The target is a DUF551 domain-containing protein from a Magnetococcales bacterium.

Target sequence: MTQTEQSFKKKTLSELSKQFESWGFTDIRTPHLPEKHLPTRTVSGFHPDMTFKKHNVLFIVEVVSGGVLENDGNFDKWLVYSDRAKDVKGCFWILVPEGCKVEFVSKINDLYINASVHEL

Starting minibinder: DSYKELLERAAFAFFKVALKIIKIKRAIESGNKKGSKRKIEKEMKKLKYKMKYFLKKIDKKSQ

Here is the predicted structure of the unmutated complex.
């Protein structure tokens, strides 16, 4: 993971976690903010970018800084996150750069990855 | 189940509010928008009140 990618994830997740805490989401975990949050629990050996809970529903969140081609190596772990969310009746969200939603939705549909894709 | 769908819609609404706030802050930092801290706080307060009512409805259905 590049320094620019790491900085982008850290900034985005810092802002999101502040808002989520203020609205009562609990058990916020992320490996990108170790000074404030515990790391995410592993899902088949992978650490999601962020997890949190509301009313015992697990949310798994991935933050993406590039397009589909730049993330070719990430779809295997996203399939794992999709399966975990299905198993525990939780939610899997992929947060993508503005303008990238259609390409990511198309790619994950081709790979049978169930996720909510949202533009940053 | 309708409960999971309602909870996901509520969390999604809160997520959209968080993103709107982040985008406003980034626009001010870049100089594209001359909004102040007070404008951001006012918008956040409006969004919090709207979401509080929505969250109450979801909490009732979860119980």
């Amino acid at each position: 993971m590049t320094q620019t990618e790491q900085s982008f994830k850290k900034k985005t997740l810092s802002e999101l976690s502040k808002q989520f805490e203020s609205w009562g989401f609990t058990d916020i975990r992320t490996p990108h903010l170790p000074e404030k949050h515990l790391p995410t629990r592993t899902v088949s050996g992978f650490h999601p970018d962020m997890t949190f809970k509301k009313h015992n529903v697990l949310f798994i969140v991935e933050v993406v800084s590039g397009g589909v081609l730049e993330n070719d190596g990430n779809f295997d772990k996203w399939l794992v996150y999709s399966d975990r969310a299905k198993d525990v009746k939780g939610c899997f969200w992929i947060l993508v750069p503005e303008g990238c939603k259609v390409e990511f939705v198309s790619k994950i549909n081709d790979l049978y990855i169930n996720a909510s894709v949202h533009e940053l | 189940d309708s409960y999971k769908e309602l909870l996901e819609r509520a969390a999604f609404a809160f997520f959209k509010v968080a993103l709107k706030i982040i985008k406003i802050k980034r626009a001010i930092e870049s100089g594209n928008k001359k909004g102040s801290k007070r404008k951001i706080e006012k918008e956040m307060k409006k969004l919090k009140y709207k979401m509080k009512y929505f969250l109450k409805k979801i909490d009732k259905k979860s119980q």

All structures and changes in binding described here are computed predictions, not measurements.

## Step 1

E8->D/F15->A/D59->L changes two positions in the binder's first helix and one in its second. The starting design has no reliable pose, so the old residues have no known partners. Predicted affinity decreases, and the variant has no convincing pose either. The start remains the parent sequence, the best design so far, on which each step builds.

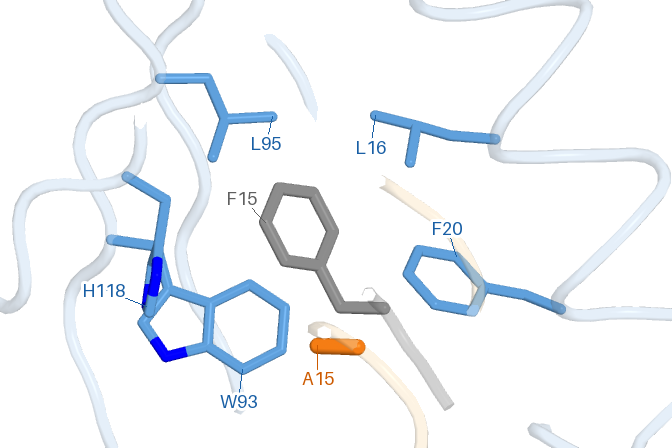
F15->A near target L16, W93 and H118, with the old side chain gray, the new one orange and target residues blue. Each close-up shows one of several predicted models, with close polar atoms joined by dashes; the description keeps to bonds found in a majority of the models.

## Step 2

F15->Y/A18->D/E29->L alters three first-helix residues whose contacts are unknown. Predicted affinity falls, and the mutations are dropped. There is still no trustworthy interface to explain why.

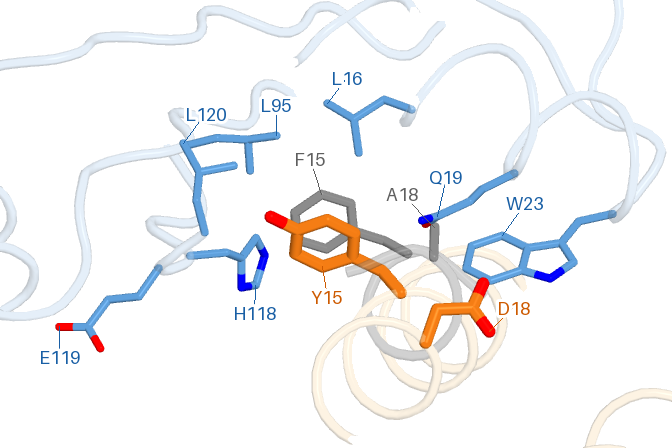
F15->Y and A18->D near target L16, Q19 and H118.

## Step 3

E8->L/F15->H/K23->N removes two charges and a phenyl ring from the first helix, none with an assigned partner. The result is lower predicted affinity, so the parent sequence stays. The binder's placement remains uncertain.

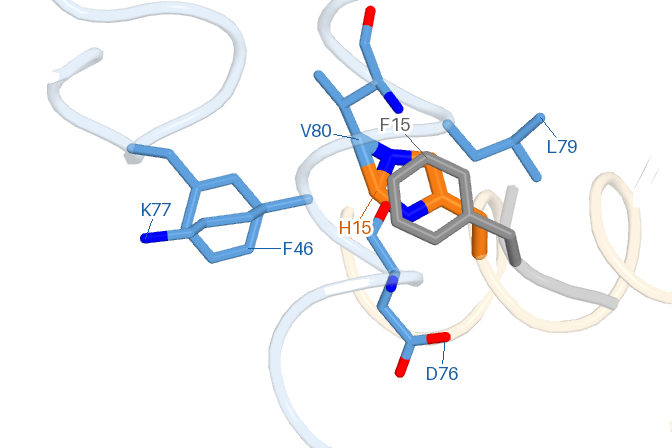
F15->H near target F46, L79 and V80, with the old binder laid onto the new pose.

## Step 4

R26->F swaps a first-helix arginine with no established contacts for an aromatic residue. Predicted affinity is essentially unchanged, and the mutation is not kept. The added ring brings no credible pose.

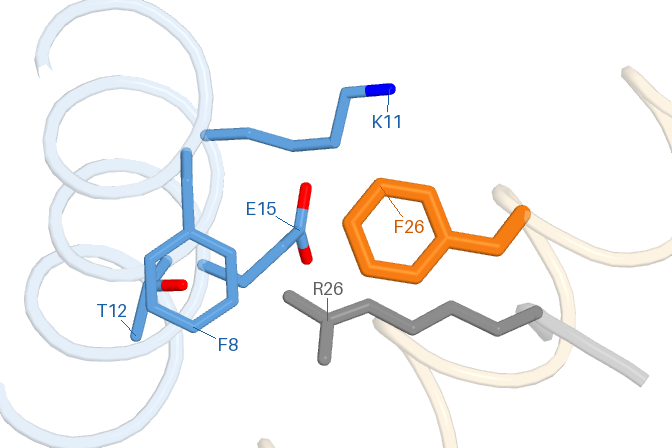
R26->F near target F8, K11 and T12.

## Step 5

F12->E/F15->Q/D59->L makes two first-helix phenylalanines polar and a second-helix aspartate hydrophobic. Their partners are unknown. Predicted affinity decreases, and the set is discarded. Losing nonpolar surface might matter, but no dependable pose supports that inference.

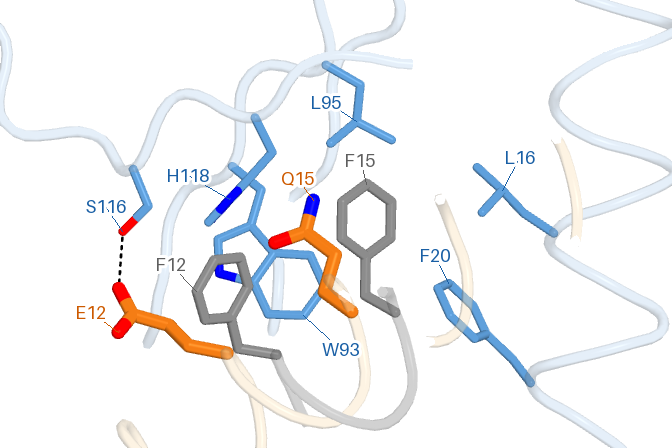
F12->E and F15->Q near target L16, W93 and H118.

## Step 6

F14->N/F15->Y/V17->E adds polarity to the middle of the first helix, where contacts are likewise undefined. Predicted affinity holds about level. The pose is unresolved, and the start remains the parent sequence.

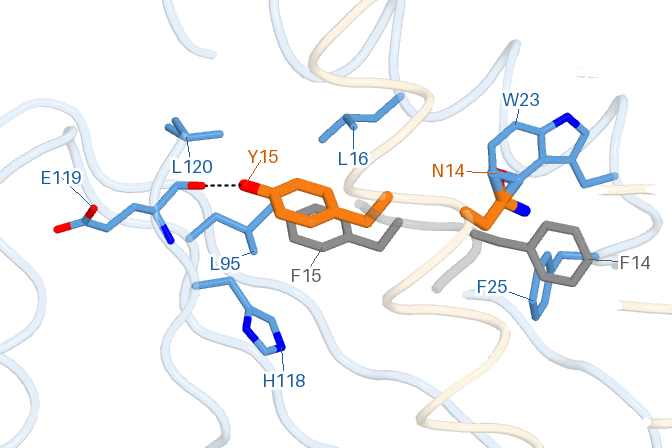
F14->N and F15->Y near target W23, F25 and H118.

## Step 7

F12->M/M51->A/D59->E changes one residue in the first helix and two in the second, none with known contacts. Predicted affinity increases, and this variant becomes the parent sequence.

A confident pose now appears. Binder M12 rests against target W93 and H118, binder A51 grazes target W23, and binder E59 has no stable partner. A flexible methionine and a small alanine may fit these rings more easily than their predecessors, though no single mutation can take the credit.

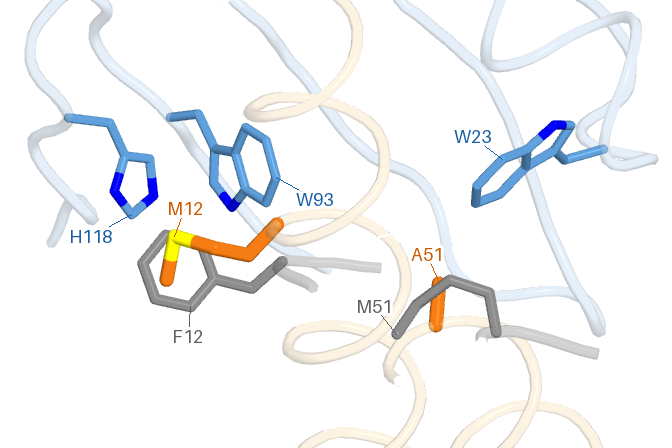
F12->M and M51->A with target W23, W93 and H118.

## Step 8

The mutations are F15->Q/K25->R/I58->N. Binder F15 sits among target L16, W93, L95, H118 and L120. Binder K25 forms a salt bridge with target E15 near the like-charged K18, and binder I58 touches target H55.

Predicted affinity decreases sharply, and the set is rejected. The pose is no longer reliable. Putting an amide in F15's largely hydrophobic site is a plausible cause, but the other mutations may contribute.

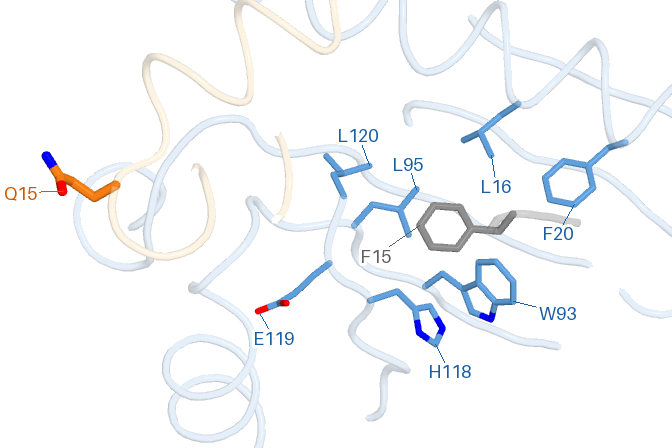
F15->Q near target L16, W93 and L95, with the variant laid onto the earlier design's pose.

## Step 9

L7->W enlarges a first-helix residue that lies against target K54 and V57. Predicted affinity drops, so leucine stays. The variant has no convincing pose, which suggests that the indole is too bulky for this site.

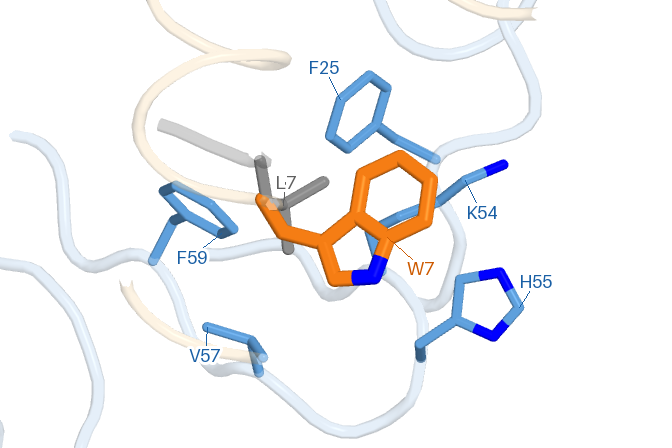
L7->W near target K54, V57 and F59.

## Step 10

In I21->L/K25->Y/L55->I, binder I21 starts against target E15 and Q19, binder K25 pairs with target E15, and binder L55 brushes target W23 and K54. A large decrease in predicted affinity follows, and the parent sequence stands.

Confidence in the pose is lost. Tyrosine cannot form the salt bridge, which may explain part of the decrease, although the two changes in side-chain branching could matter too.

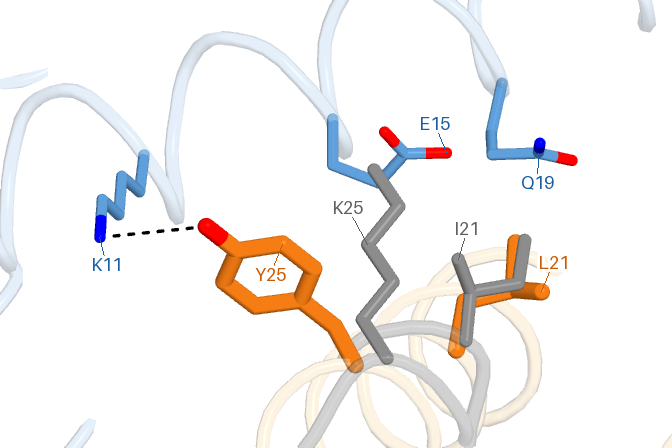
I21->L and K25->Y near target K11, E15 and Q19.

## Step 11

M12->Q/F14->V/L19->V changes three first-helix contacts. Binder M12 touches target W93 and H118, binder F14 meets target F20, W23 and F25, and binder L19 touches target L120. Predicted affinity increases greatly, making this the new parent sequence.

Binder Q12 and V19 keep their predecessors' partners, while V14 lies against target Q19, F20 and W23. Binder F15 gains target E119 and binder L55 settles against target K54, though binder V17 leaves target Q19. Smaller side chains may let the helix seat better, but their individual effects are not separated.

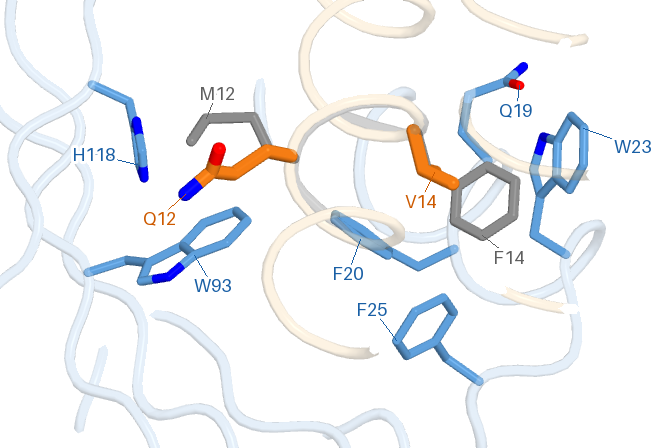
M12->Q and F14->V with target F20, W23, W93 and H118.

## Step 12

V14->A trims the binder residue touching target Q19, F20 and W23. Predicted affinity goes down, and valine is retained.

Alanine still reaches both rings but loses Q19. Nearby contacts rearrange, and binder E8 loses its hydrogen bonds to target W93 and S116. A methyl group probably fills this hydrophobic site too poorly.

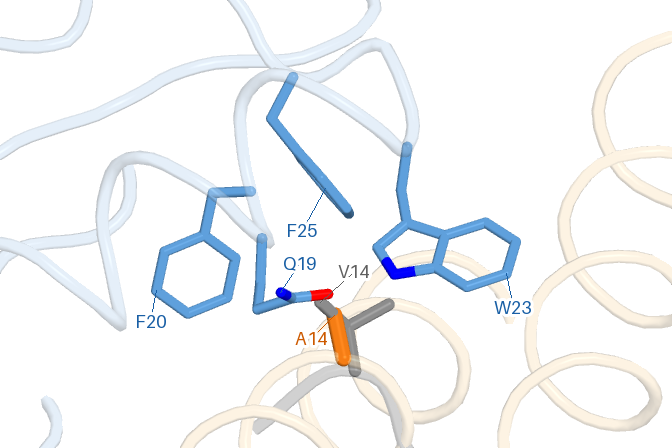
V14->A with target Q19, F20 and W23.

## Step 13

V19->Y places a large aromatic residue where the binder meets the target's terminal L120. This lowers predicted affinity and is not carried forward.

Tyrosine keeps the contact and adds a hydrogen bond to L120's backbone, but the salt bridge between binder K23 and target E98 disappears. The new bond apparently does not make up for that disturbance.

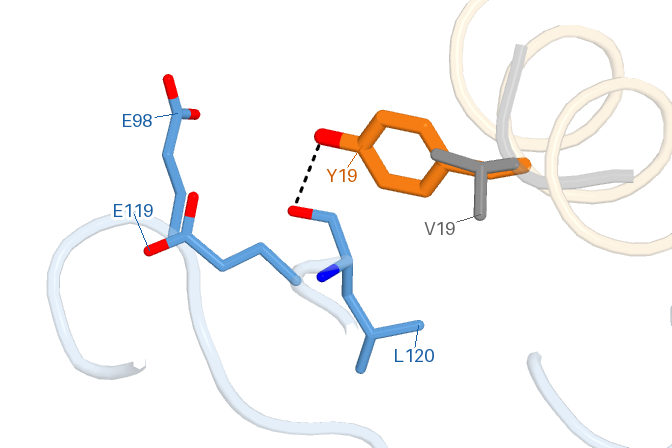
V19->Y with target E98, E119 and L120.

## Step 14

A18->Q lengthens a binder residue resting on target L16 and Q19. Predicted affinity barely moves, and the parent sequence stays.

Glutamine hydrogen-bonds to target E15 and Q19 and touches L16. Meanwhile binder I21 loses target E15 and Q19, and binder I22 loses target T12, so gains and losses may cancel.

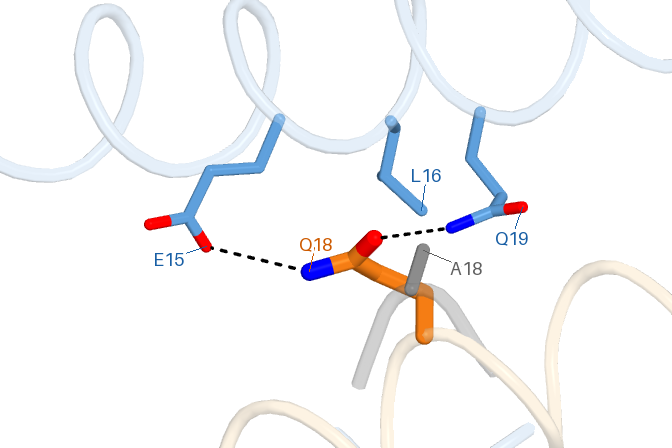
A18->Q with target E15, L16 and Q19.

## Step 15

A18->D puts a negative charge at the same site beside target L16 and Q19. There is no clear change in predicted affinity, so alanine remains.

Aspartate keeps both partners. Binder E59 gains a hydrogen bond to target H55, while a few packing contacts along the first helix lapse. Position 18 seems to tolerate polarity without profiting from it.

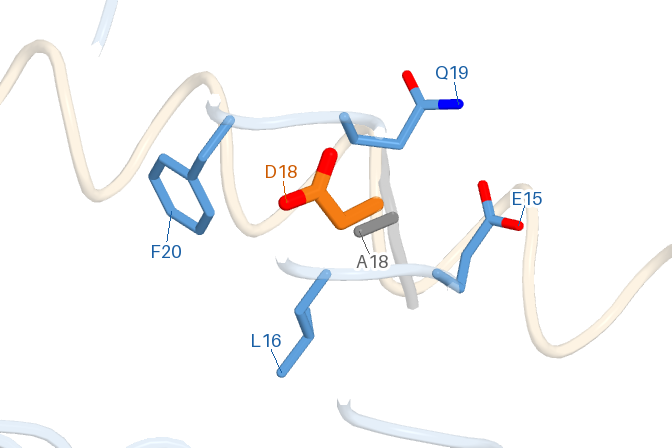
A18->D with target E15, L16 and Q19.

## Step 16

Next comes L7->N/F15->V/E29->I. Binder L7 nestles among target F25, K54, V57 and F59. Binder F15 spans target L16, W93, L95 and H118 to L120, while binder E29 only skims target K11. Predicted affinity decreases, and the set is dropped.

Binder N7 and I29 have no lasting contacts, and V15 reaches only target W93 and H118. The pose shifts, pulling binder Y3 off target H55 and binder K4 off target K89 and G90. Lost hydrophobic packing is the likely cause.

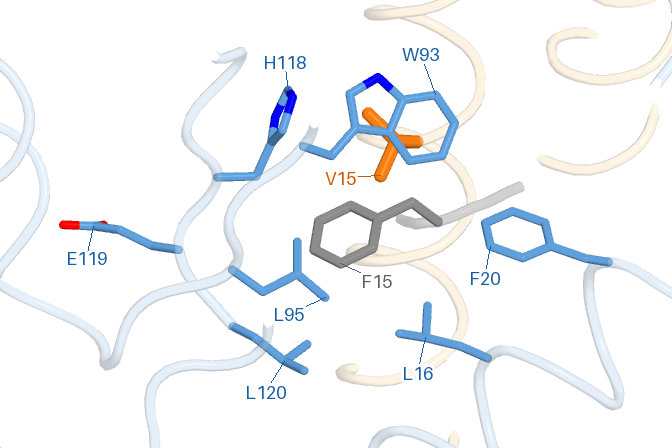
F15->V with target L16, W93, L95 and H118.

## Step 17

L7->N alone tests the leucine lying among target F25, K54, V57 and F59. Predicted affinity is lower, and L7 stays.

Asparagine finds no stable partner, the pose shifts, and binder Y3 and K4 lose the same contacts as in step 16. This mutation is thus enough to displace the binder, probably because a short amide cannot replace leucine as a hydrophobic anchor.

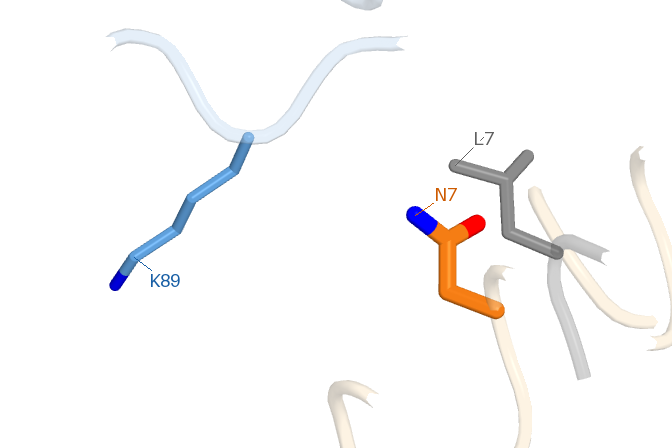
L7->N with target K89, the old binder laid onto the new pose.

## Step 18

V14->L/F15->Y/K52->R makes three conservative swaps. Binder V14 touches target Q19, F20 and W23, binder F15 fills the site around target W93 and L95, and binder K52 leans on target W23. Predicted affinity stays about the same, as does the parent sequence.

Binder L14 keeps both aromatic partners, R52 stays on target W23, and Y15 retains most of its packing while hydrogen-bonding to the backbone of target E119. Preserving each side chain's character seems to preserve the interface.

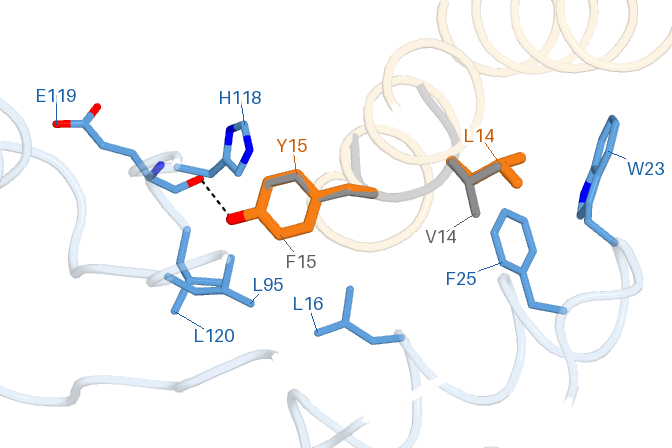
V14->L and F15->Y with target W23, L95 and E119.

## Step 19

E8->N shortens and neutralizes a binder residue that touches target C91 and hydrogen-bonds to target W93 and S116. Predicted affinity increases, and the mutation is kept.

Asparagine holds C91 and W93 but gives up S116. Binder L55 gains target F25 and binder E59 hydrogen-bonds to target H55, while binder L7 and I58 lose those respective partners. The contacts do not clearly explain the gain; a neutral amide may be cheaper to bury than a carboxylate.

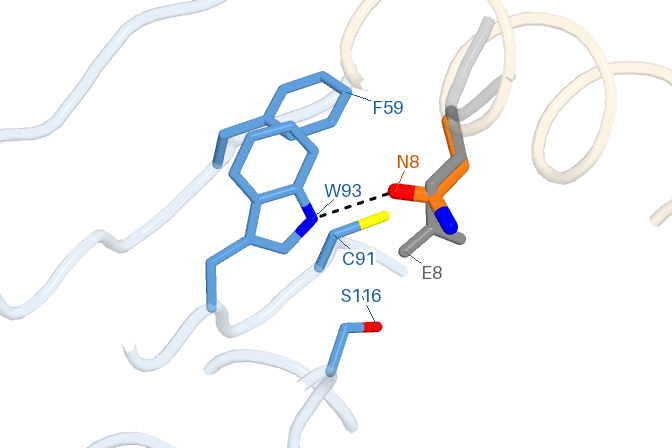
E8->N with target C91, W93 and S116.

## What the predictions favor

The best design combines steps 7, 11 and 19. It has a confident pose and far higher predicted affinity than the start.

Final sequence: DSYKELLNRAAQAVFKVAVKIIKIKRAIESGNKKGSKRKIEKEMKKLKYKAKYFLKKIEKKSQ

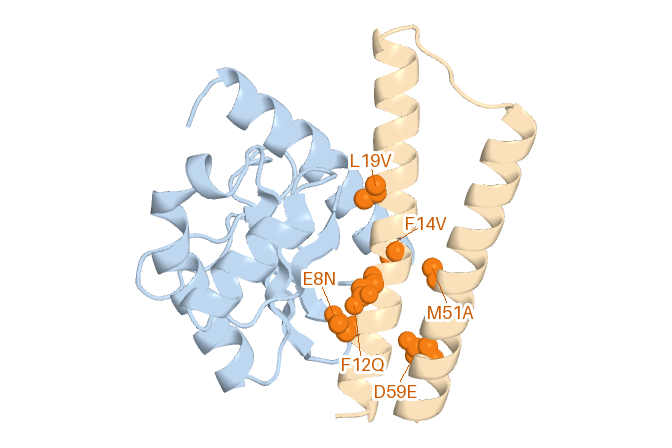
The final complex, with the target pale blue, the binder pale orange and side chains that differ from the start as orange spheres.

The binder's first helix carries most of the modelled interface. The predictions favor leucine at binder position 7, against target K54, V57 and F59, and a medium aliphatic residue at 14, against target F20 and W23. An aromatic residue at 15 appears to suit the site around target L16, W93, L95 and H118, though it was only varied alongside other mutations.

Around this core, they favor a neutral amide at binder position 8, bonded to target W93, and a compact residue at 19, against target L120. Binder Q12 fits beside target W93 and H118, while position 18 is permissive. Binder K23 and K25 form salt bridges with target E98 and E15, and both look worth keeping. The second helix covers target W23 with K48, A51, K52 and L55, and its E59 pairs with target K54 and H55.

The predictions disfavor bulky rings at binder positions 7 and 19, asparagine at 7, alanine at 14 and, less certainly, small or polar nonaromatic residues at 15. Extra hydrogen bonds bring no predicted gain when they cost existing packing or a salt bridge.